# Antibody Fv designs against the plasmid maintenance system killer protein

Target, from the Terrabacteria group: MAFERQAYKRLDILEAAPNKEALMQLPSNRFEALSGDRKGQYSIRINNKWRICFNWPDDSPTPFNIEIVDYH

Starting Fv, numbered sequentially along each chain: VH: QVHLVQSGAEVKEPGSSVTVSCKASGGSLRNYEFSWVRQAPGQGLEWMGGIIALIGYRTSAQRFQGRVTFTADESTTTVYMDLSSLRSDDTAVYYCARGRIAKENPKGFRLVNLFDSWGQGTLVTVSS VL: EIVMTQSPATLSLSSGERATLSCRASRSIYNALAWYQQKPGQAPRLLIYDGSKRATGFSARFAGSGSGTEFTLTISSLQSEDSAIYYCQQHHVGLRYTFGQGTKVEIK

The two are predicted to dock like this:
Amino acid sequence: MAFERQAYKRLDILEAAPNKEALMQLPSNRFEALSGDRKGQYSIRINNKWRICFNWPDDSPTPFNIEIVDYH
Amino acid sequence: QVHLVQSGAEVKEPGSSVTVSCKASGGSLRNYEFSWVRQAPGQGLEWMGGIIALIGYRTSAQRFQGRVTFTADESTTTVYMDLSSLRSDDTAVYYCARGRIAKENPKGFRLVNLFDSWGQGTLVTVSS
Amino acid sequence: EIVMTQSPATLSLSSGERATLSCRASRSIYNALAWYQQKPGQAPRLLIYDGSKRATGFSARFAGSGSGTEFTLTISSLQSEDSAIYYCQQHHVGLRYTFGQGTKVEIK
């Protein structure tokens, strides 16, 4: 119940964002640039356990490779 | 293995609406993304939109905005497409297609709209 | 929106020849490209995903390649059962997907 609603809301925010900078400007996203094996990827927060991970290089008009990931 | 079985062919008047159903055998809808793709006679494939059943998230292609609605009924394992304000160029075969919410790593899952299972298609003819 | 453009419209080749089908995206879709095979009277069938990964049930004669805006499907030794229309589809994130217009492959 709570996860489903929280995931819906965050996915809607991702879908509506015109660029990754818009995601940075919303503090509840807890936007992160990832490193290591995920270098070039970013994440935004669903809740304390789950994040949405994606690629969004500067030349892409939309994010891709969207994953819902159990965060450490 | 899942089978997607769609409702039968329909003949509709311009200005009316149609509902096409797609029953998924083989389990819950919640692990899957369902999309609708149409193909007018002699034409290519056109993605219309779909629903992520787990979270109720709906998308539609811009050209169908305001005319199409997607729903899912878990109790009957059936998804629906409702298309309103029909016109002659809506004459097409309408396919439902299933995409899996596949795990790409051990700690999560990827929202991947790859159409790995397709219904048999439903011919909707909009008379002049 | 992302427009997918396929070429050629029709490819007529003899059995055993190598078929090369092209798909161009109007913007980079990185590797988020699928190919489908559709035979007359049938629903499409997933053939290639993520640019180069082959779906179950298709032989190694089918190979996908490319990234960014340019993608290729190669059929290395064309057989009669390969006669079909092939569609590319971007599955780039945004949950909004588009198909190319198709390439018809014919055996002479």

All structures here, and every gain, loss or neutral effect, are computed rather than measured.

## Design 1: heavy Y57G

Heavy Tyr57 in CDR-H2 lies against target Tyr8, Leu11, Asp12 and Glu15, and hydrogen-bonds to Asp12. Removing its side chain is predicted to be harmless, and the template stays unchanged. The variant cannot be placed reliably, so why those contacts seem dispensable is unclear.

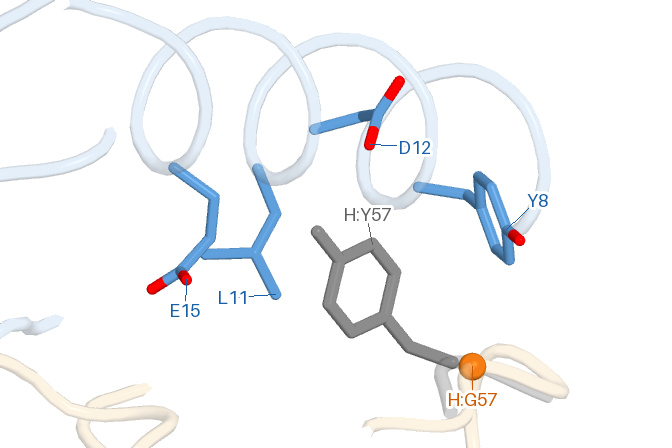
Heavy Y57G laid onto the earlier pose by target Tyr8, Leu11, Asp12 and Glu15, with the old side chain gray, the new orange and the target blue. The close-ups each come from a single predicted structure, whose polar contacts are dashed; a bond that most other predictions lack is treated as absent in the text.

## Design 2: heavy L54G

Heavy Leu54, also in CDR-H2, only grazes target Glu4. Glycine brings a predicted loss and is dropped. No dependable pose emerges, and so faint a contact explains little; glycine may make the loop too flexible.

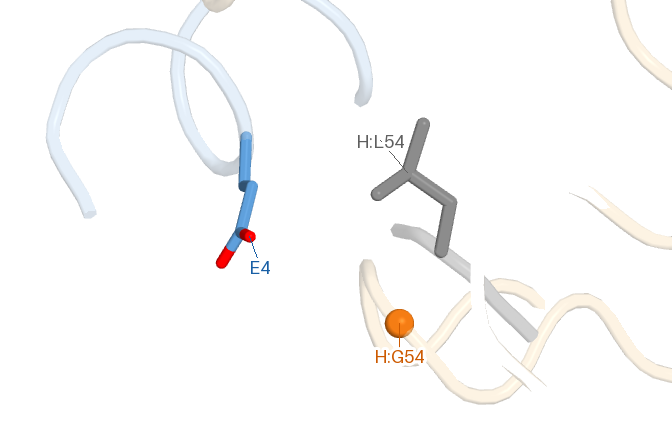
Heavy L54G laid onto the earlier pose, near target Glu4.

## Design 3: heavy Y57R + R110Y

Heavy Tyr57 covers the target's Tyr8 to Glu15 stretch, while heavy Arg110 in CDR-H3 hydrogen-bonds to target Asn65 and rests on Glu67. The pair is predicted to be harmful and is discarded. With the pose uncertain and both mutations made together, neither can be singled out.

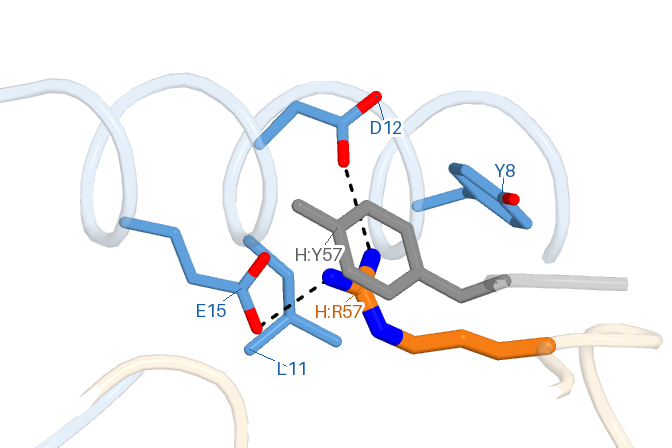
Heavy Y57R with target Tyr8, Leu11, Asp12 and Glu15.

## Design 4: light G94L

Light Gly94 in CDR-L3 makes only glancing contact with target Glu15 and Pro63. Leucine gives a large predicted gain, and this design becomes the template. The new side chain packs against target Leu11 and Ile66, and light Arg27 picks up a hydrogen bond to target Thr62. Covering a hydrophobic patch that glycine cannot reach is the likely benefit.

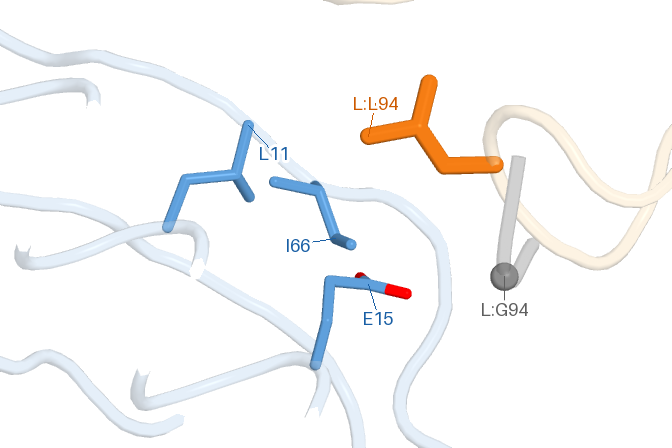
Light G94L, with the old binder laid onto the new pose, by target Leu11, Glu15 and Ile66.

## Design 5: heavy L54G

In the current template, heavy Leu54 brushes target Phe3 and Glu4. This time the predicted loss is large, and leucine stays. The pose is again unreliable, but the repeated result suggests that leucine supports CDR-H2 more than its light contacts imply.

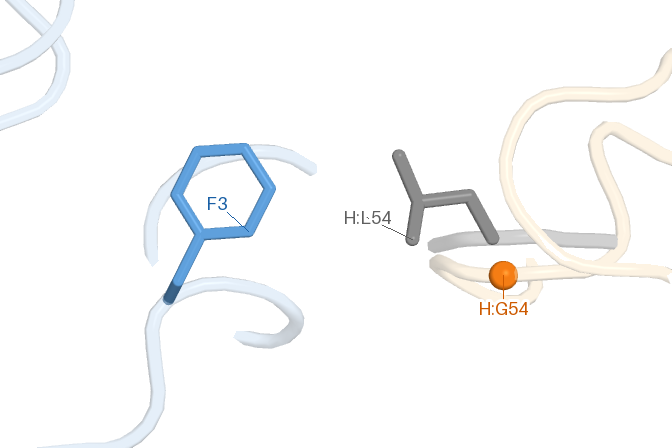
Heavy L54G beside target Phe3.

## Design 6: heavy Y57E + F109Y

Heavy Tyr57 sits on target Tyr8, Leu11, Asp12 and Glu15. Heavy Phe109 in CDR-H3 packs against target Ile68 and shares a backbone hydrogen bond with it. The combination is predicted to be very harmful and is set aside. It has no trustworthy pose. Glutamate could be repelled by target Asp12 and Glu15, though the added hydroxyl at heavy 109 could also be responsible.

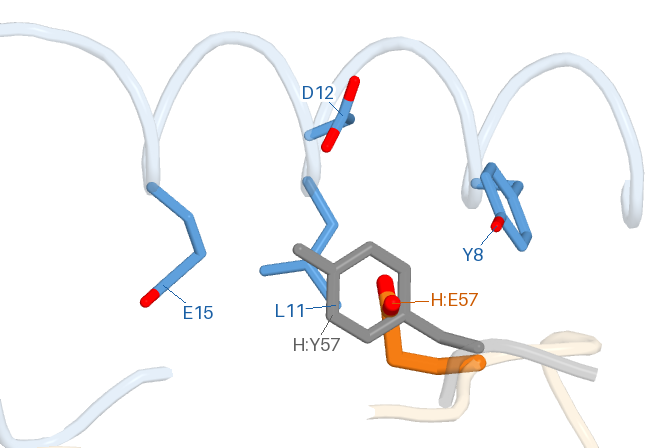
Heavy Y57E laid onto the earlier pose, facing target Tyr8, Leu11, Asp12 and Glu15.

## Design 7: light V93N

Light Val93 in CDR-L3 is just within reach of target Thr62. A predicted loss follows, so valine remains. Asparagine does hydrogen-bond to Thr62, but heavy Glu104 now sits close to target Glu67. That repulsion, or the cost of stripping water from an amide, may outweigh the new bond.

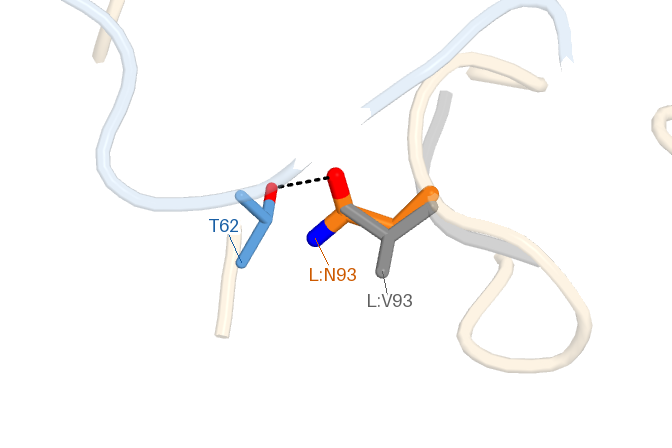
Light V93N next to target Thr62.

## Design 8: light H92I

Light His92 in CDR-L3 leans on target Phe64. Isoleucine is predicted to be harmful and is not kept. It still touches Phe64, while light Tyr30 gains a hydrogen bond to target Asp59 and light Val93 packs against Thr62. These contacts do not explain the loss; perhaps a flat ring suits Phe64 better.

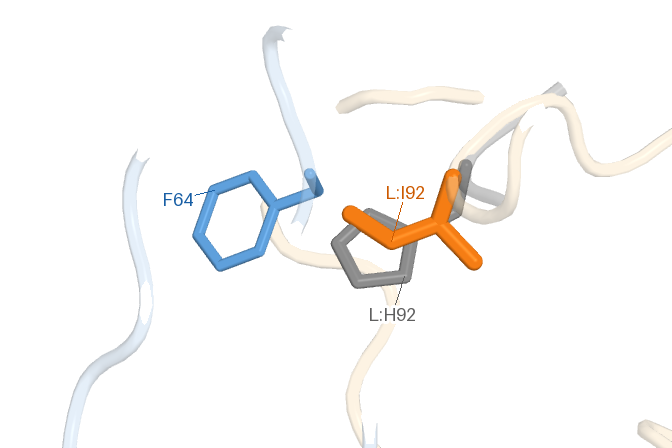
Light H92I against target Phe64.

## Design 9: heavy G108I

Heavy Gly108 in CDR-H3 skims target Trp50, Ile68 and Val69. The predicted gain is large, making this the new template. Isoleucine packs against target Glu67, heavy Lys107 settles onto Asp70, and heavy Phe109 shifts its side chain from Ile68 to Trp50. A β-branched residue favors an extended backbone, so it may steady CDR-H3 along the target's strand as well as adding surface.

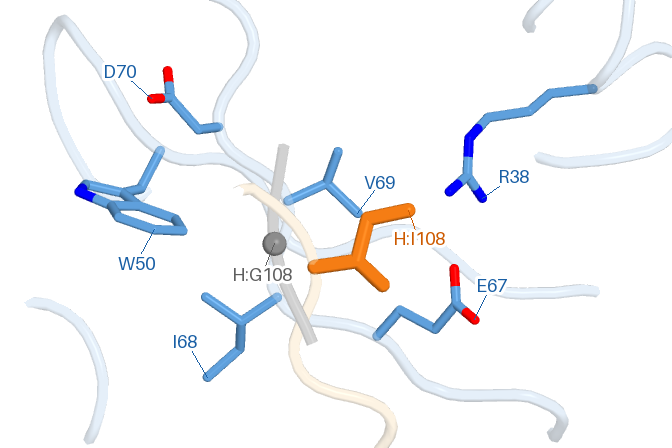
Heavy G108I with target Arg38, Trp50, Glu67, Ile68, Val69 and Asp70.

## Design 10: heavy Y57F

Heavy Tyr57 now contacts target Tyr8, Leu11 and Asp12, with a hydrogen bond to Asp12. Deleting its hydroxyl causes a large predicted loss, and the template stands. The pose is uncertain. Since glycine was tolerated in the starting design, the trouble may be a wholly nonpolar ring beside acidic residues, more than the missing bond itself.

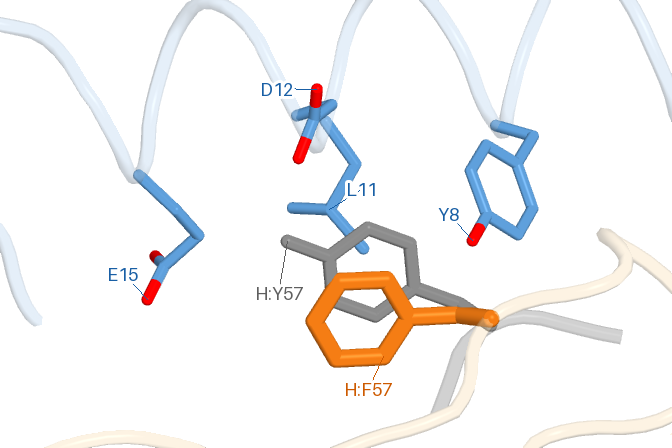
Heavy Y57F laid onto the earlier pose, over target Tyr8, Leu11, Asp12 and Glu15.

## Design 11: heavy R30E

Heavy Arg30 in CDR-H1 forms a salt bridge with target Glu4. Reversing the charge is predicted to be very harmful, so arginine is retained. Glutamate finds no stable partner, and heavy Leu111 loses its packing against target Ile66 and Ile68. Turning attraction into repulsion probably disturbs the fit well beyond this site.

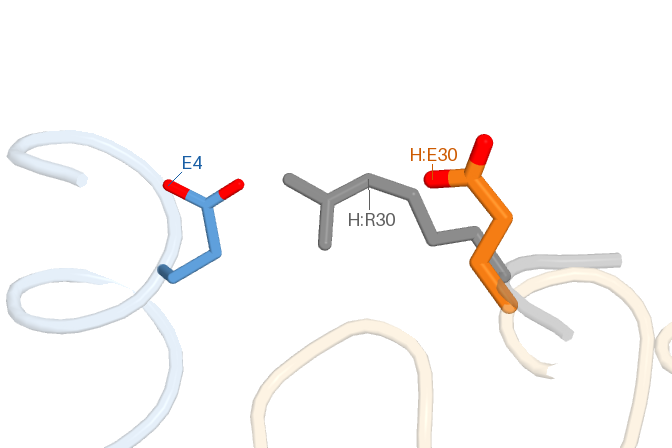
Heavy R30E near target Glu4.

## Design 12: heavy K107R

Heavy Lys107 in CDR-H3 packs against target Asp70, and their backbones are hydrogen-bonded. The mutation is predicted to be neutral and is not carried forward. Arginine preserves both interactions and adds a hydrogen bond to the backbone of target His72. That bond, at the presumably mobile chain end, seems to be worth little.

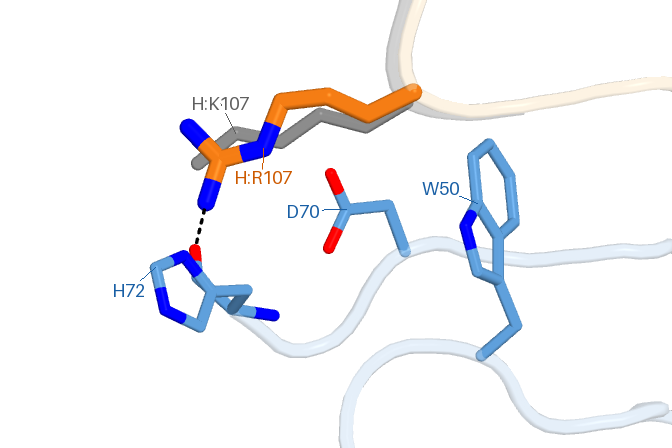
Heavy K107R with target Trp50, Asp70 and His72.

## Design 13: light R27D

Light Arg27 in CDR-L1 rests on target Pro61 and hydrogen-bonds to Thr62. Aspartate produces a predicted loss and is rejected. It makes no lasting contact, probably being too short and poorly suited to this loop. New salt bridges from heavy Lys103 to target Glu67 and light Arg96 to target Glu15 do not compensate.

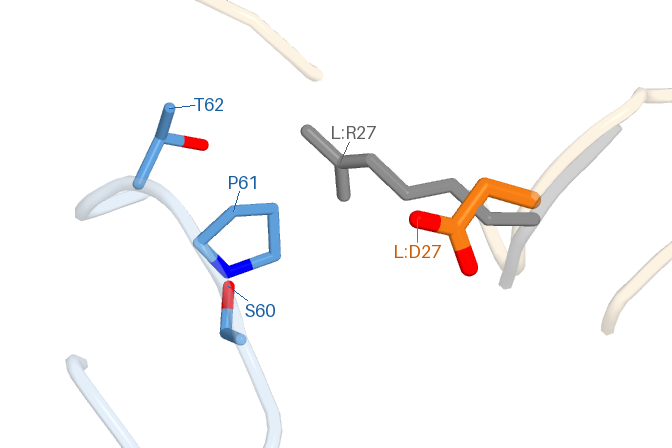
Light R27D beside target Ser60, Pro61 and Thr62.

## Design 14: light L94V

Light Leu94 packs against target Leu11 and Ile66. Shortening it is predicted to be harmless, though with no gain the template keeps leucine. Valine reaches only Ile66, which suggests that this is the more important part of the patch.

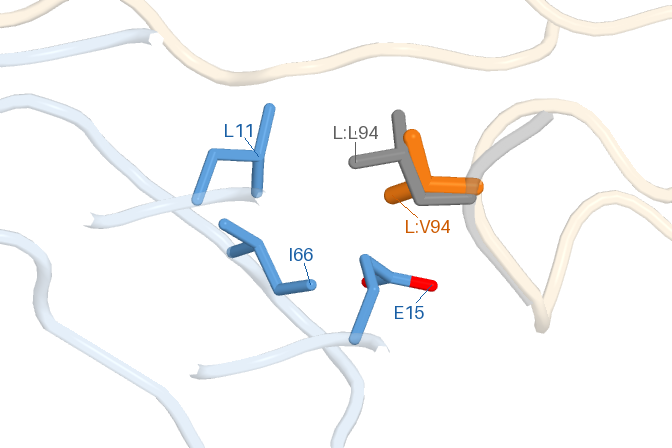
Light L94V with target Leu11, Glu15 and Ile66.

## Design 15: heavy K107M

Heavy Lys107 meets target Asp70 through packing and a backbone hydrogen bond. Methionine brings a large predicted loss, so lysine stays. Both interactions survive, and heavy Arg110 even gains a salt bridge to target Glu67, so the contacts do not account for the result. Because arginine is tolerated, positive charge near Asp70 is probably what matters.

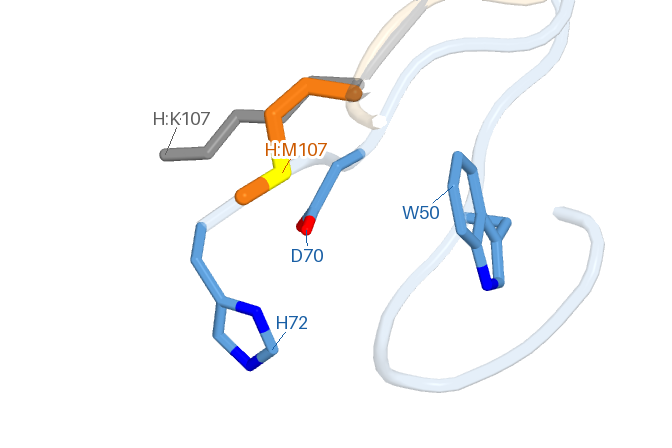
Heavy K107M with target Trp50, Asp70 and His72.

## Design 16: heavy Y57K + R110S

Heavy Tyr57 touches target Tyr8 and Leu11 and hydrogen-bonds to Asp12, while heavy Arg110 lies against target Glu67. Together the mutations are predicted to be helpful, and both enter the template. Lysine keeps the Tyr8 and Leu11 packing and trades the Asp12 bond for a salt bridge with Glu15. Serine stays against Glu67 and hydrogen-bonds to it. Either could supply the gain, and the loss with Y57R + R110Y shows that a positive charge at heavy 57 is no guarantee.

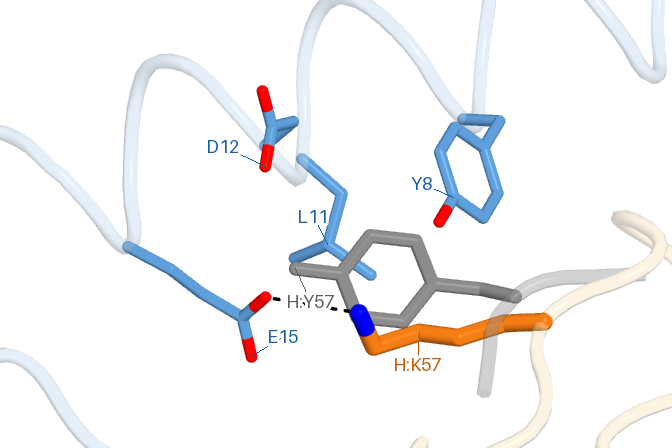
Heavy Y57K with target Tyr8, Leu11, Asp12 and Glu15.

## The resulting Fv

The best design carries light G94L and heavy G108I + Y57K + R110S. It shows a large predicted gain over the start, with a confidently modelled interface.

Final sequence: VH: QVHLVQSGAEVKEPGSSVTVSCKASGGSLRNYEFSWVRQAPGQGLEWMGGIIALIGKRTSAQRFQGRVTFTADESTTTVYMDLSSLRSDDTAVYYCARGRIAKENPKIFSLVNLFDSWGQGTLVTVSS VL: EIVMTQSPATLSLSSGERATLSCRASRSIYNALAWYQQKPGQAPRLLIYDGSKRATGFSARFAGSGSGTEFTLTISSLQSEDSAIYYCQQHHVLLRYTFGQGTKVEIK

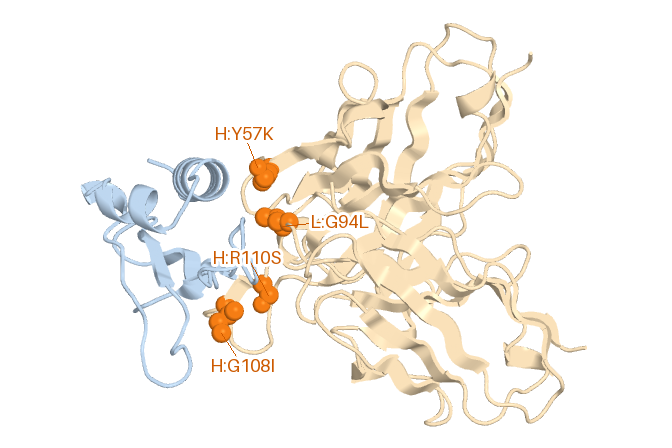
The whole final complex, with the target pale blue, the binder pale orange and side chains that differ from the start as orange spheres.

## What this target wants

The predictions favor a CDR-H3 running along the target's strand, with backbone hydrogen bonds from heavy 107, 109 and 111 to target Asp70, Ile68 and Ile66. They prefer lysine or arginine at heavy 107 and isoleucine over glycine at 108. Heavy Phe109 covers target Trp50, and heavy Leu111 covers Ile66 and Ile68.

On the target's helical face, they favor heavy Arg30 toward Glu4 and heavy Leu54 by Phe3. Heavy Lys57 toward target Glu15 and heavy Ser110 toward Glu67 are supported only as a pair.

In the light chain, they favor leucine or valine at 94 against target Ile66, along with Val93. His92 and Tyr30 flank target Phe64, and Arg27 holds the loop at target Pro61 and Thr62.

The predictions argue against acidic residues at heavy 30 and light 27, an uncharged heavy 107, glycine at heavy 54, phenylalanine at heavy 57, isoleucine at light 92 and asparagine at light 93. An extra hydrogen bond alone does not ensure a predicted gain; the largest come from replacing loop glycines with hydrophobic side chains that reach the target.